# Editing a nanobody against a DUF1330 domain

A methionine, set on a strand between a glycine and a second methionine, is the most distinctive residue of the site examined here. The target is a DUF1330 domain-containing protein from an Acidimicrobiales bacterium, possibly one domain of it, and the binder is a nanobody. All structures and binding effects described are predicted by calculation, and none is measured.

Target sequence: MSTHVLVRYEIIDESAYQRYLELAGPTLAPHGGSLVAKGTETHHFEGGDSLSNFALLEFPNPDAAKAWYASDSYAEAKNARNGAGMMTLSIVES

Starting nanobody: QVQLQESGGGLVQAGGSLRLSCAASGSDVSNKLMGWYRQAPGKQREFVAISPGDMTQYAGSVKGRFTISRDNAKNTVYLQMNSLEPEDTAVYYCNVKFNGELYWGQGTQVTVSA

Predicted starting complex, target first:
């Protein structure tokens, strides 16, 4: 069973977000993580909130995802993300 | 299609308080991502606060002193600024992300004297 992290986000500062991506992307592989899918909502059939984008990350297990999130290298990316927009991240099961 | 108008800026002594308002017109922004940014002369624009409600973020330099809030009935977002310091002197801008577009107000000047 794979572990997934659902990221929901909205961008206000494009250059700050790009800086976050440059820092965050390399942090995944050391923890066995990878990007599986991403996308943007283009139409609302029902509901919705202020977060129109998603990314789906995959890790070998929940402990790997938690270790990644708590890592010093990801902490650097989190600092760069401050003010870039809004982001939520959660471990999800399928 | 959204216009933003900031108000509430002015001159205040260090240690004082101000409340900025950002009134939105043209569209209902009650469920949209809104924020406050500031720019001091000769410096890059910097992040101050971003809402929606439960996921509020603050810049480290203002955390604990500034509070962002909303009044959806007035289509308005606020920035309560307490314990102001001379380093808070800047033009404060509000913004909103609406239908994929980022809209900014014209700004309001905040000046904090020693």
């Amino acid at each position: 069973m794979s572990t997934h992290v659902l990221v929901r986000y909205e961008i206000i500062d494009e250059s700050a977000y790009q800086r976050y991506l440059e820092l965050a992307g390399p942090t995944l592989a050391p923890h066995g993580g990878s990007l599986v899918a991403k996308g943007t909502e283009t139409h609302h059939f029902e509901g919705g909130d202020s977060l129109s984008n998603f990314a789906l990350l995959e890790f070998p297990n929940p402990d790997a995802a938690k270790a990644w999130y708590a890592s010093d290298s990801y902490a650097e990316a989190k600092n760069a993300r401050n003010g870039a927009g809004m982001m939520t991240l959660s471990i999800v099961e399928s | 299609q959204v216009q933003l108008q900031e108000s509430g800026g002015g001159l205040v002594q260090a240690g004082g308080s101000l409340r900025l308002s950002c009134a939105a017109s043209g569209s209902d922004v009650s469920n949209k991502l809104m924020g406050w940014y500031r720019q001091a002369p000769g410096k890059q624009r910097e992040f101050v606060a971003i809402s929606p409600g439960d996921m509020t973020q603050y810049a480290g330099s203002v955390k604990g002193r500034f509070t962002i809030s909303r009044d959806n009935a007035k289509n308005t977002v606020y920035l309560q600024m307490n314990s102001l310091e001379p380093e808070d002197t800047a033009v404060y801008y509000c913004n909103v992300k609406f239908n994929g577009e980022l809209y900014w107000g014209q700004g309001t000047q905040v000046t904090v004297s020693a």

Numbering is sequential along each chain and follows no antibody scheme. The methionine is target Met86, and it is met by binder Leu33 of CDR1 and Met55 and Gln57 of CDR2. Target Ile12, in a loop, touches binder Leu33, Tyr37, Ile50 and Leu102, while target Glu10 pairs with binder Lys97. Every edit is to the nanobody, and each mutant is compared with the parent sequence, the best design up to that point.

## Isoleucine 50 to proline, tyrosine 58 to phenylalanine, leucine 102 to phenylalanine

This mutant ranks worse, and no reliable binding geometry emerges. In the parent, CDR2's Ile50 rests on target Ile12, Gly83 and Gly85, CDR2's Tyr58 only grazes target Asn82, and CDR3's Leu102 leans on target Ile12. Proline may distort the backbone and phenylalanine may crowd Ile12, but the effects cannot be separated here.

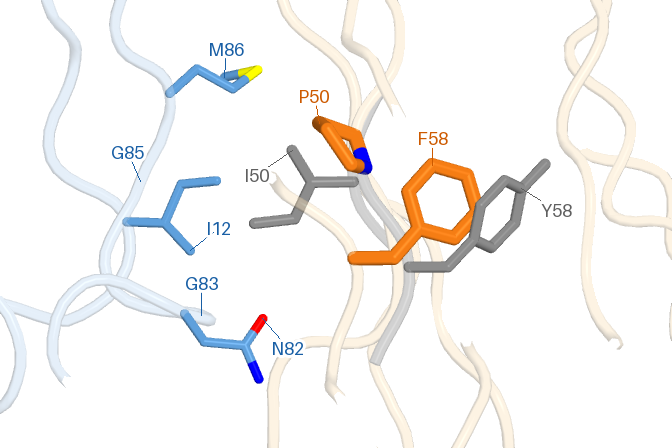
Isoleucine 50 to proline and tyrosine 58 to phenylalanine near target Ile12, Asn82, Gly83, Gly85 and Met86, with old side chains gray, new ones orange and target residues blue. Only one of the repeated predictions is pictured each time, with dashes for its possible hydrogen bonds; some don't hold up in repeat predictions, and the text doesn't count them.

## Lysine 97 to leucine

The calculation disfavors leucine at this CDR3 position and cannot place the mutant with confidence. Lys97 lies against target Glu10, forms a salt bridge with it and hydrogen-bonds to the backbone of target Ile11. Leucine offers neither a charge nor a side-chain donor, which probably explains the loss.

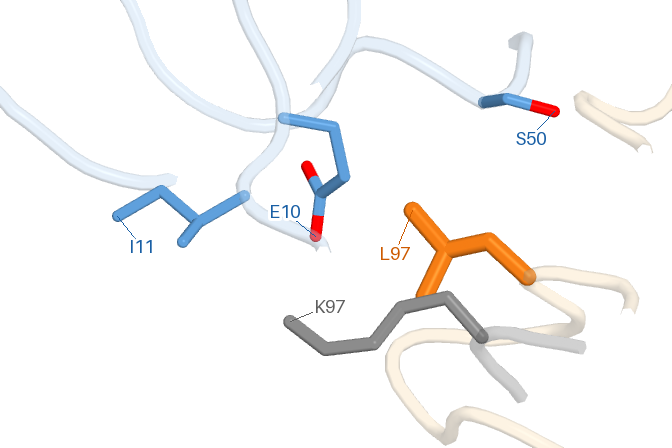
Lysine 97 to leucine beside target Glu10, Ile11 and Ser50.

## Methionine 55 to isoleucine, glutamine 57 to leucine, lysine 97 to valine

Together these edits rank worse, leaving the complex ill defined. In the parent, Met55 covers target Leu51 and Met86, and Gln57 touches Met86 while hydrogen-bonding to the backbone of target Gly85. The new hydrocarbon side chains can make neither that bond nor the polar contacts of Lys97, although no single edit can be blamed.

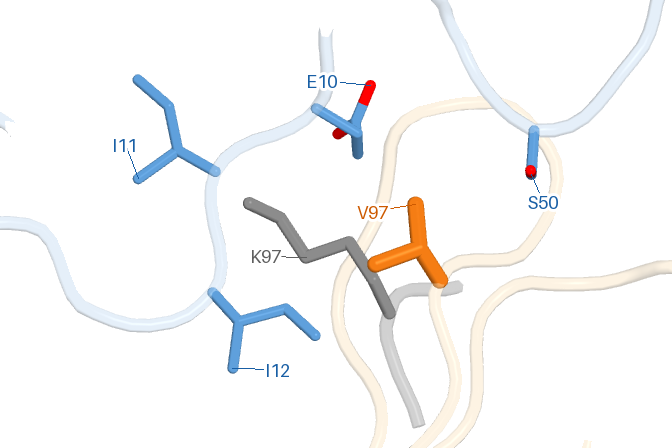
Lysine 97 to valine beside target Glu10, Ile11, Ile12 and Ser50.

## Isoleucine 50 to methionine

The mutant ranks about level with the parent and is not kept. Like isoleucine, Met50 lies over target Gly83 and Gly85, but it exchanges target Ile12 for Met86. One hydrophobic contact seems to compensate for the other.

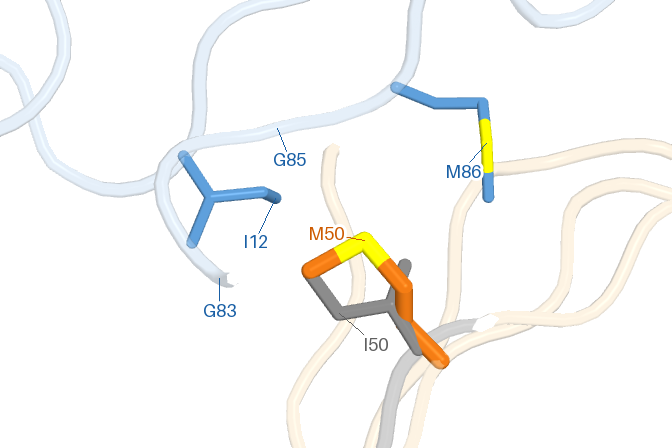
Isoleucine 50 to methionine among target Ile12, Gly83, Gly85 and Met86.

## Leucine 33 to proline

Proline ranks worse, with no dependable placement on the target. Leu33 spans target Glu10, Ile12 and Met86, linking the charged and hydrophobic parts of the site. Proline has less reach and constrains the CDR1 backbone, and either could undo that link.

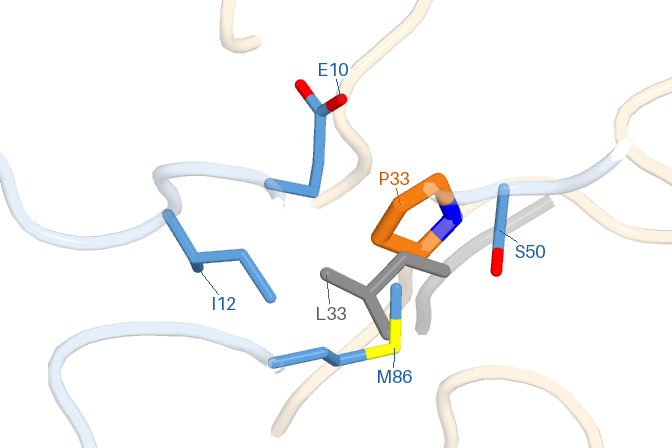
Leucine 33 to proline near target Glu10, Ile12, Ser50 and Met86.

## Lysine 97 to glycine

Glycine is disfavored, and the binding geometry becomes uncertain. Nothing remains of the side chain that reached target Glu10 and the Ile11 backbone. Since both a bulky leucine and a bare glycine fare poorly, the missing amine is a likelier cause than size.

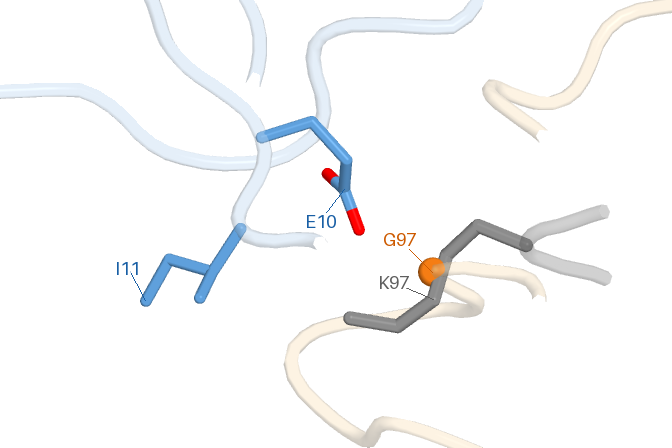
Lysine 97 to glycine beside target Glu10 and Ile11.

## Leucine 33 to tyrosine

With tyrosine here the nanobody ranks worse and finds no convincing position. The space that leucine occupies among target Glu10, Ile12 and Met86 may be too confined for a rigid aromatic ring and its hydroxyl.

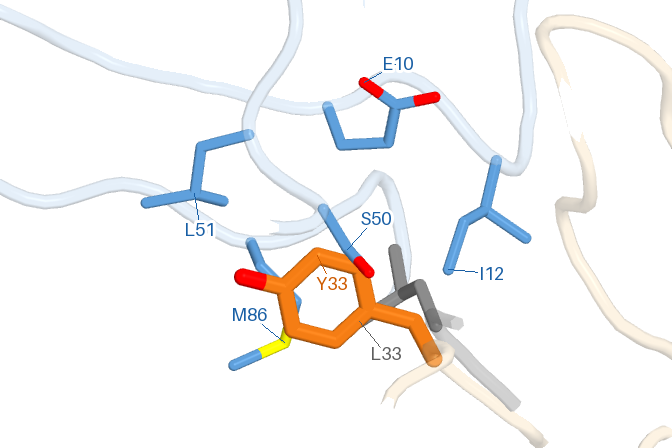
Leucine 33 to tyrosine near target Glu10, Ile12, Ser50, Leu51 and Met86.

## Leucine 102 to phenylalanine

On its own, this edit ranks worse and yields no trustworthy model of the complex. Leu102 meets only target Ile12. Phenylalanine is also hydrophobic, so the difficulty probably lies in its larger, flatter shape, and it could suffice to explain the first mutant's result.

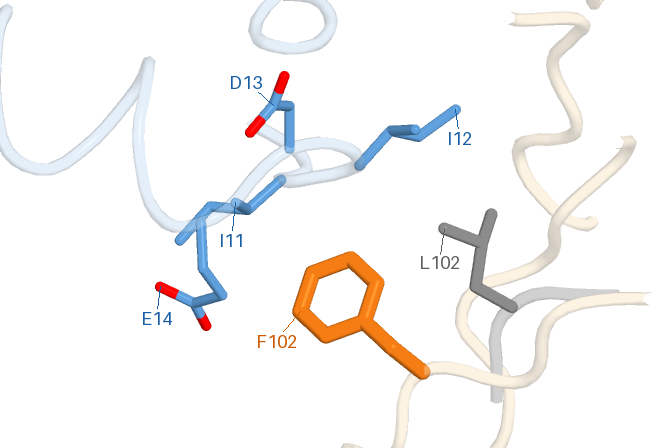
Leucine 102 to phenylalanine near target Ile11, Ile12, Asp13 and Glu14.

## Leucine 33 to asparagine

The calculation disfavors asparagine and leaves the nanobody's position unresolved. Asparagine resembles leucine in outline but would set a polar amide against target Ile12 and Met86. Taken with proline and tyrosine, it suggests that position 33 needs both hydrophobicity and a suitable shape.

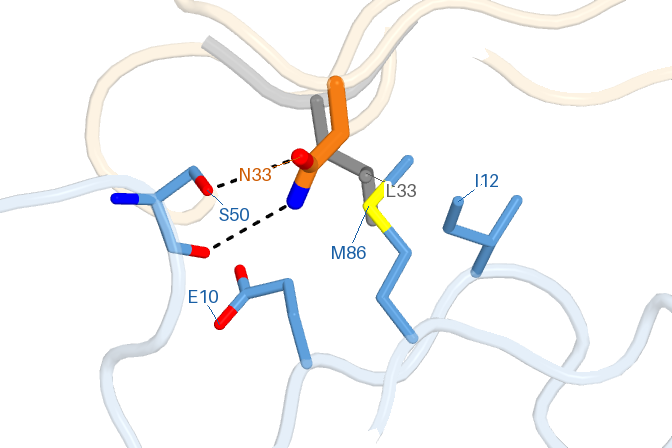
Leucine 33 to asparagine near target Glu10, Ile12, Ser50 and Met86.

## Asparagine 31 to tyrosine, proline 52 to glutamine, leucine 102 to phenylalanine

The combination ranks worse, without a well-defined complex. In the parent, CDR1's Asn31 brushes target Asp49 and Ser50, and CDR2's Pro52 brushes target Ser50 and Met86. Because Phe102 is disfavored by itself, this mutant reveals little about the other two edits.

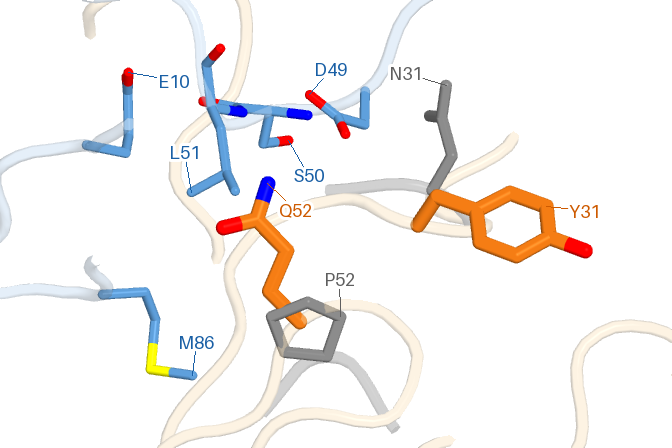
Proline 52 to glutamine and asparagine 31 to tyrosine near target Glu10, Asp49, Ser50, Leu51 and Met86.

## Proline 52 to glutamine

Made alone, this edit ranks better, and the mutant becomes the parent sequence. Gln52 settles against target Met86, which proline scarcely reached. The backbones of binder Leu33 and Tyr58 gain hydrogen bonds to target Ser50 and Asn82, respectively, while binder Ile50 leaves target Ile12. A longer side chain and a freer CDR2 backbone may both contribute, a benefit apparently masked in the preceding combination.

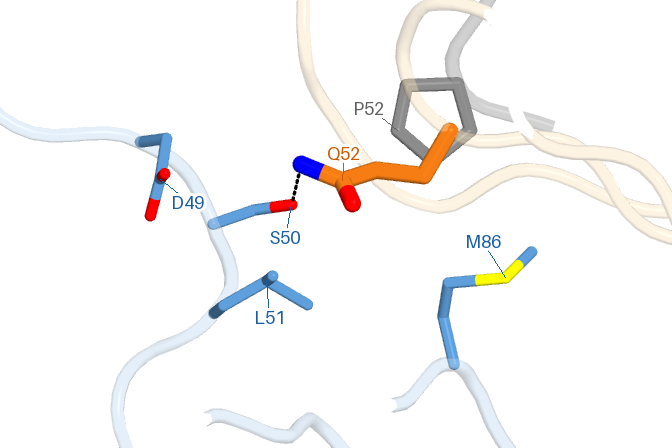
Proline 52 to glutamine near target Asp49, Ser50, Leu51 and Met86.

## Isoleucine 50 to methionine alongside Gln52

The ranking is essentially unchanged, so the parent keeps isoleucine. Ile50 now touches target Gly85 and Met86, and methionine adds Gly83. This exposed stretch of target backbone appears to accept either hydrophobic residue equally well.

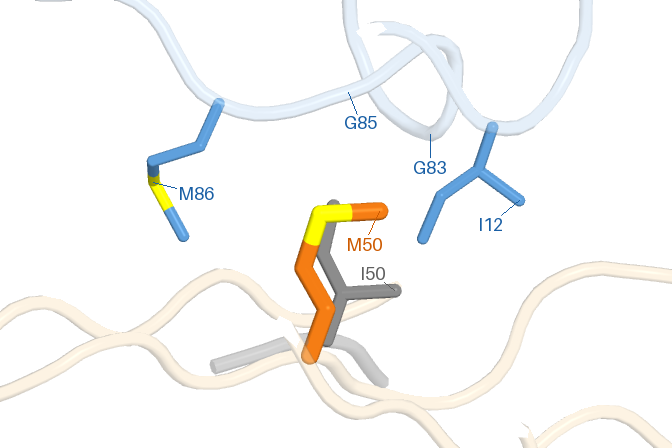
Isoleucine 50 to methionine near target Ile12, Gly83, Gly85 and Met86.

## Lysine 32 to histidine

The calculation neither favors nor disfavors this CDR1 edit, which is set aside. His32 rests on target Ser50, where lysine made only a glancing contact. Binder Asn31 also gains a backbone-to-backbone hydrogen bond with Ser50, and binder Leu33 reaches target Gly85. The contacts do not explain why these additions bring no advantage.

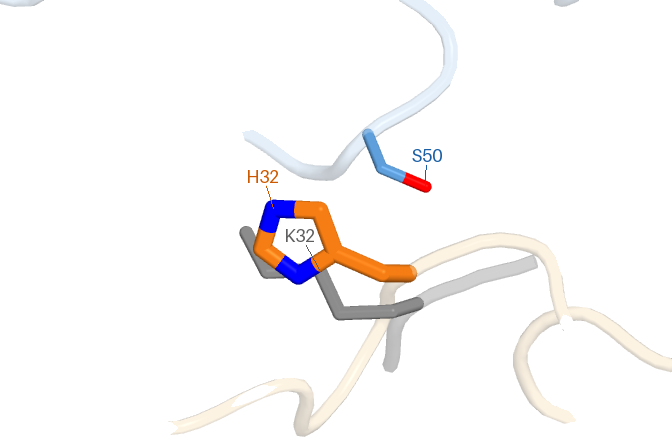
Lysine 32 to histidine beside target Ser50.

## Leucine 102 to tryptophan

Tryptophan ranks far worse, and the mutant cannot be reliably positioned. Its double ring replaces the compact leucine that meets target Ile12. The result strengthens the inference from phenylalanine that aromatic bulk fits poorly here.

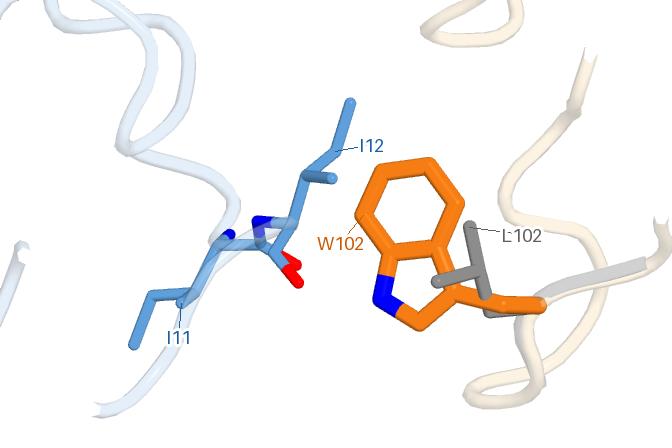
Leucine 102 to tryptophan, laid onto the parent's pose, near target Ile11 and Ile12.

## Methionine 55 to glutamine

This mutant ranks much the same, and the parent stands. Met55 touches target Met86 and Thr88, whereas glutamine keeps only Met86. Binder Leu33 gains target Gly85 but loses its backbone hydrogen bond to target Ser50. Position 55 seems able to accept a polar tip on a side chain of similar length.

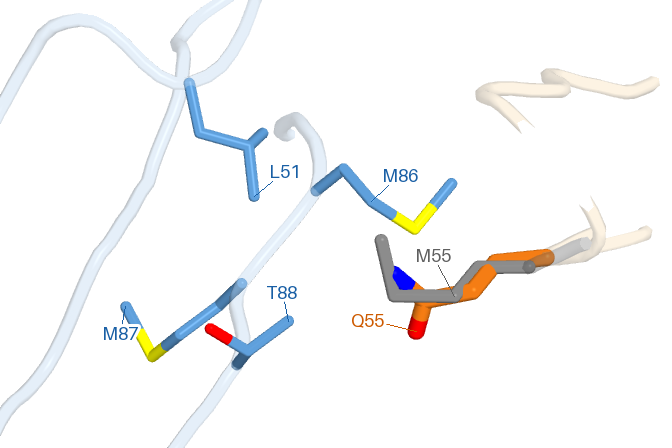
Methionine 55 to glutamine near target Leu51, Met86, Met87 and Thr88.

## Asparagine 31 to tyrosine, leucine 33 to isoleucine, leucine 102 to glutamate

These edits are strongly disfavored as a group. Tyr31 firms up asparagine's faint contact with target Asp49, and Ile33 retains leucine's contacts while adding side-chain contact with target Ser50. Binder Phe98 reaches target Asp49 and Ser50, and binder Met55 reaches target Met87.

Glu102, however, has no stable partner on the target, where leucine had Ile12. Binder Tyr37 also leaves Ile12, binder Ile50 leaves target Gly85, and the salt bridge between Lys97 and target Glu10 disappears. A carboxylate suits Ile12 poorly and might compete for Lys97, so Glu102 is a plausible cause, though it is never examined alone.

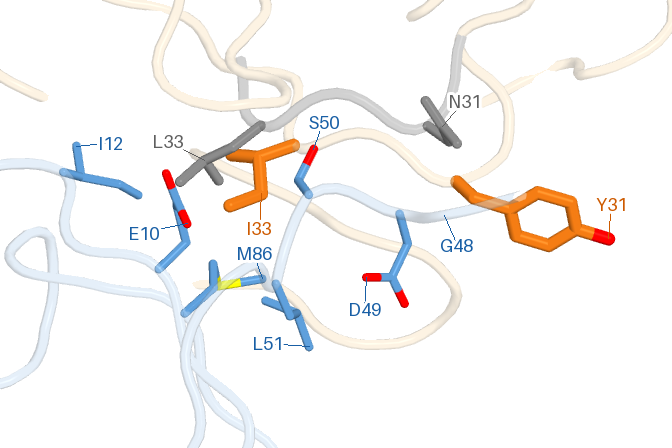
Leucine 33 to isoleucine and asparagine 31 to tyrosine near target Glu10, Ile12, Gly48, Asp49, Ser50, Leu51 and Met86.

## Glutamine 52 to methionine

Methionine is favored by the calculation and enters the parent sequence. Gln52 rested on target Met86 alone, whereas Met52 also reaches target Ser50 and Leu51. Binder Ile50 regains target Ile12, although binder Tyr37 loses it and Leu33 gives up its backbone hydrogen bond to Ser50. Methionine probably preserves glutamine's reach while better matching the nonpolar surface of Leu51 and Met86.

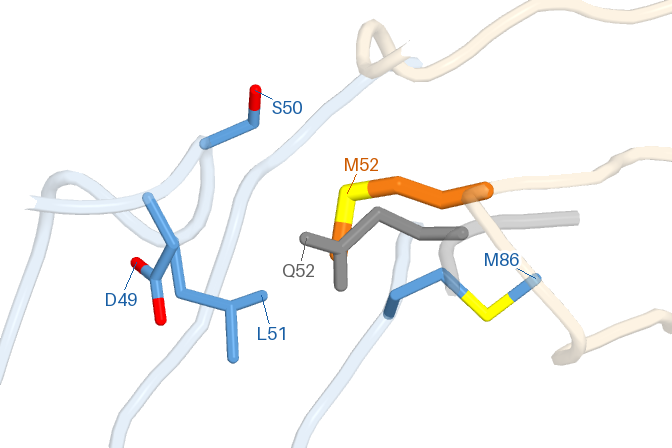
Glutamine 52 to methionine near target Asp49, Ser50, Leu51 and Met86.

## Asparagine 31 to arginine, leucine 33 to isoleucine, isoleucine 50 to methionine

This mutant ranks better, and all three edits are carried forward. Arg31 keeps the hydrogen bond that the Asn31 backbone makes to target Ser50. Ile33 holds target Glu10, Ile12 and Met86, trading Gly85 for Ser50, and Met50 covers target Ile12, Gly83, Gly85 and Met86 just as isoleucine did. Binder Lys97 gains contact with target Ile12, while binder Gln57 loses Met86.

These small shifts do not clearly explain the gain. Met50 alone was neutral in earlier parents and the other edits are never isolated, so the credit belongs to the combination.

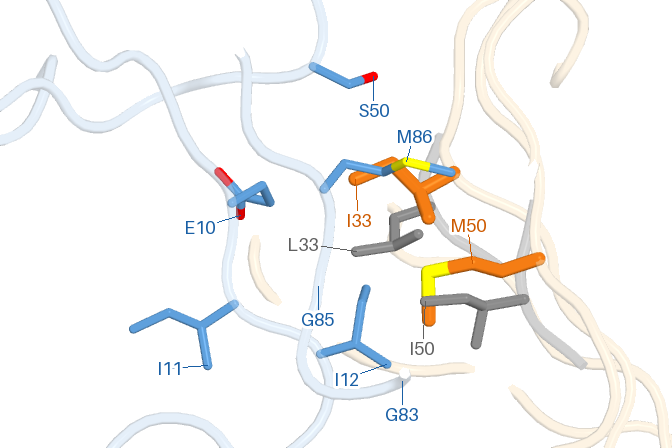
Leucine 33 to isoleucine and isoleucine 50 to methionine near target Glu10, Ile11, Ile12, Ser50, Gly83, Gly85 and Met86.

## The resulting nanobody

The best design carries Arg31, Ile33, Met50 and Met52. It ranks far better than the starting nanobody, although its interface is predicted with only moderate confidence.

Final sequence: QVQLQESGGGLVQAGGSLRLSCAASGSDVSRKIMGWYRQAPGKQREFVAMSMGDMTQYAGSVKGRFTISRDNAKNTVYLQMNSLEPEDTAVYYCNVKFNGELYWGQGTQVTVSA

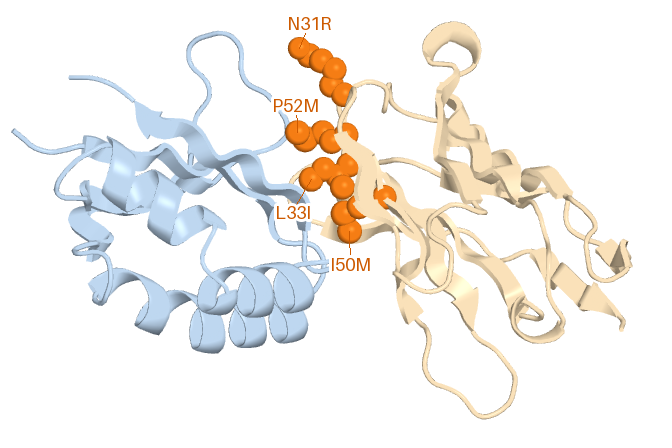
The whole final complex, with the target pale blue, the binder pale orange and the side chains that differ from the start as orange spheres.

## What this target asks of a binder

The predictions favor aliphatic and methionine side chains over target Ile12 and Met86, with a lysine at binder position 97 to engage target Glu10 and the Ile11 backbone. Binder position 33 suits leucine or, in the final combination, isoleucine, and position 102 is best left as leucine. The clearest gains come at position 52, where glutamine is preferred to proline, and methionine, reaching target Leu51 and Met86, is preferred to glutamine.

Position 50 accepts isoleucine or methionine over the target's glycines, position 55 methionine or glutamine, and position 32 lysine or histidine. The final model also has hydrogen bonds from binder Gln57 to the backbone of target Gly83 and Gly85, and from the backbones of binder Arg31 and Tyr58 to target Ser50 and Asn82, though their individual worth is untested.

The calculation disfavors removing the amine at binder position 97, placing proline, tyrosine or asparagine at 33, and placing an aromatic ring at 102. On weaker evidence from combined edits, it also argues against glutamate at 102.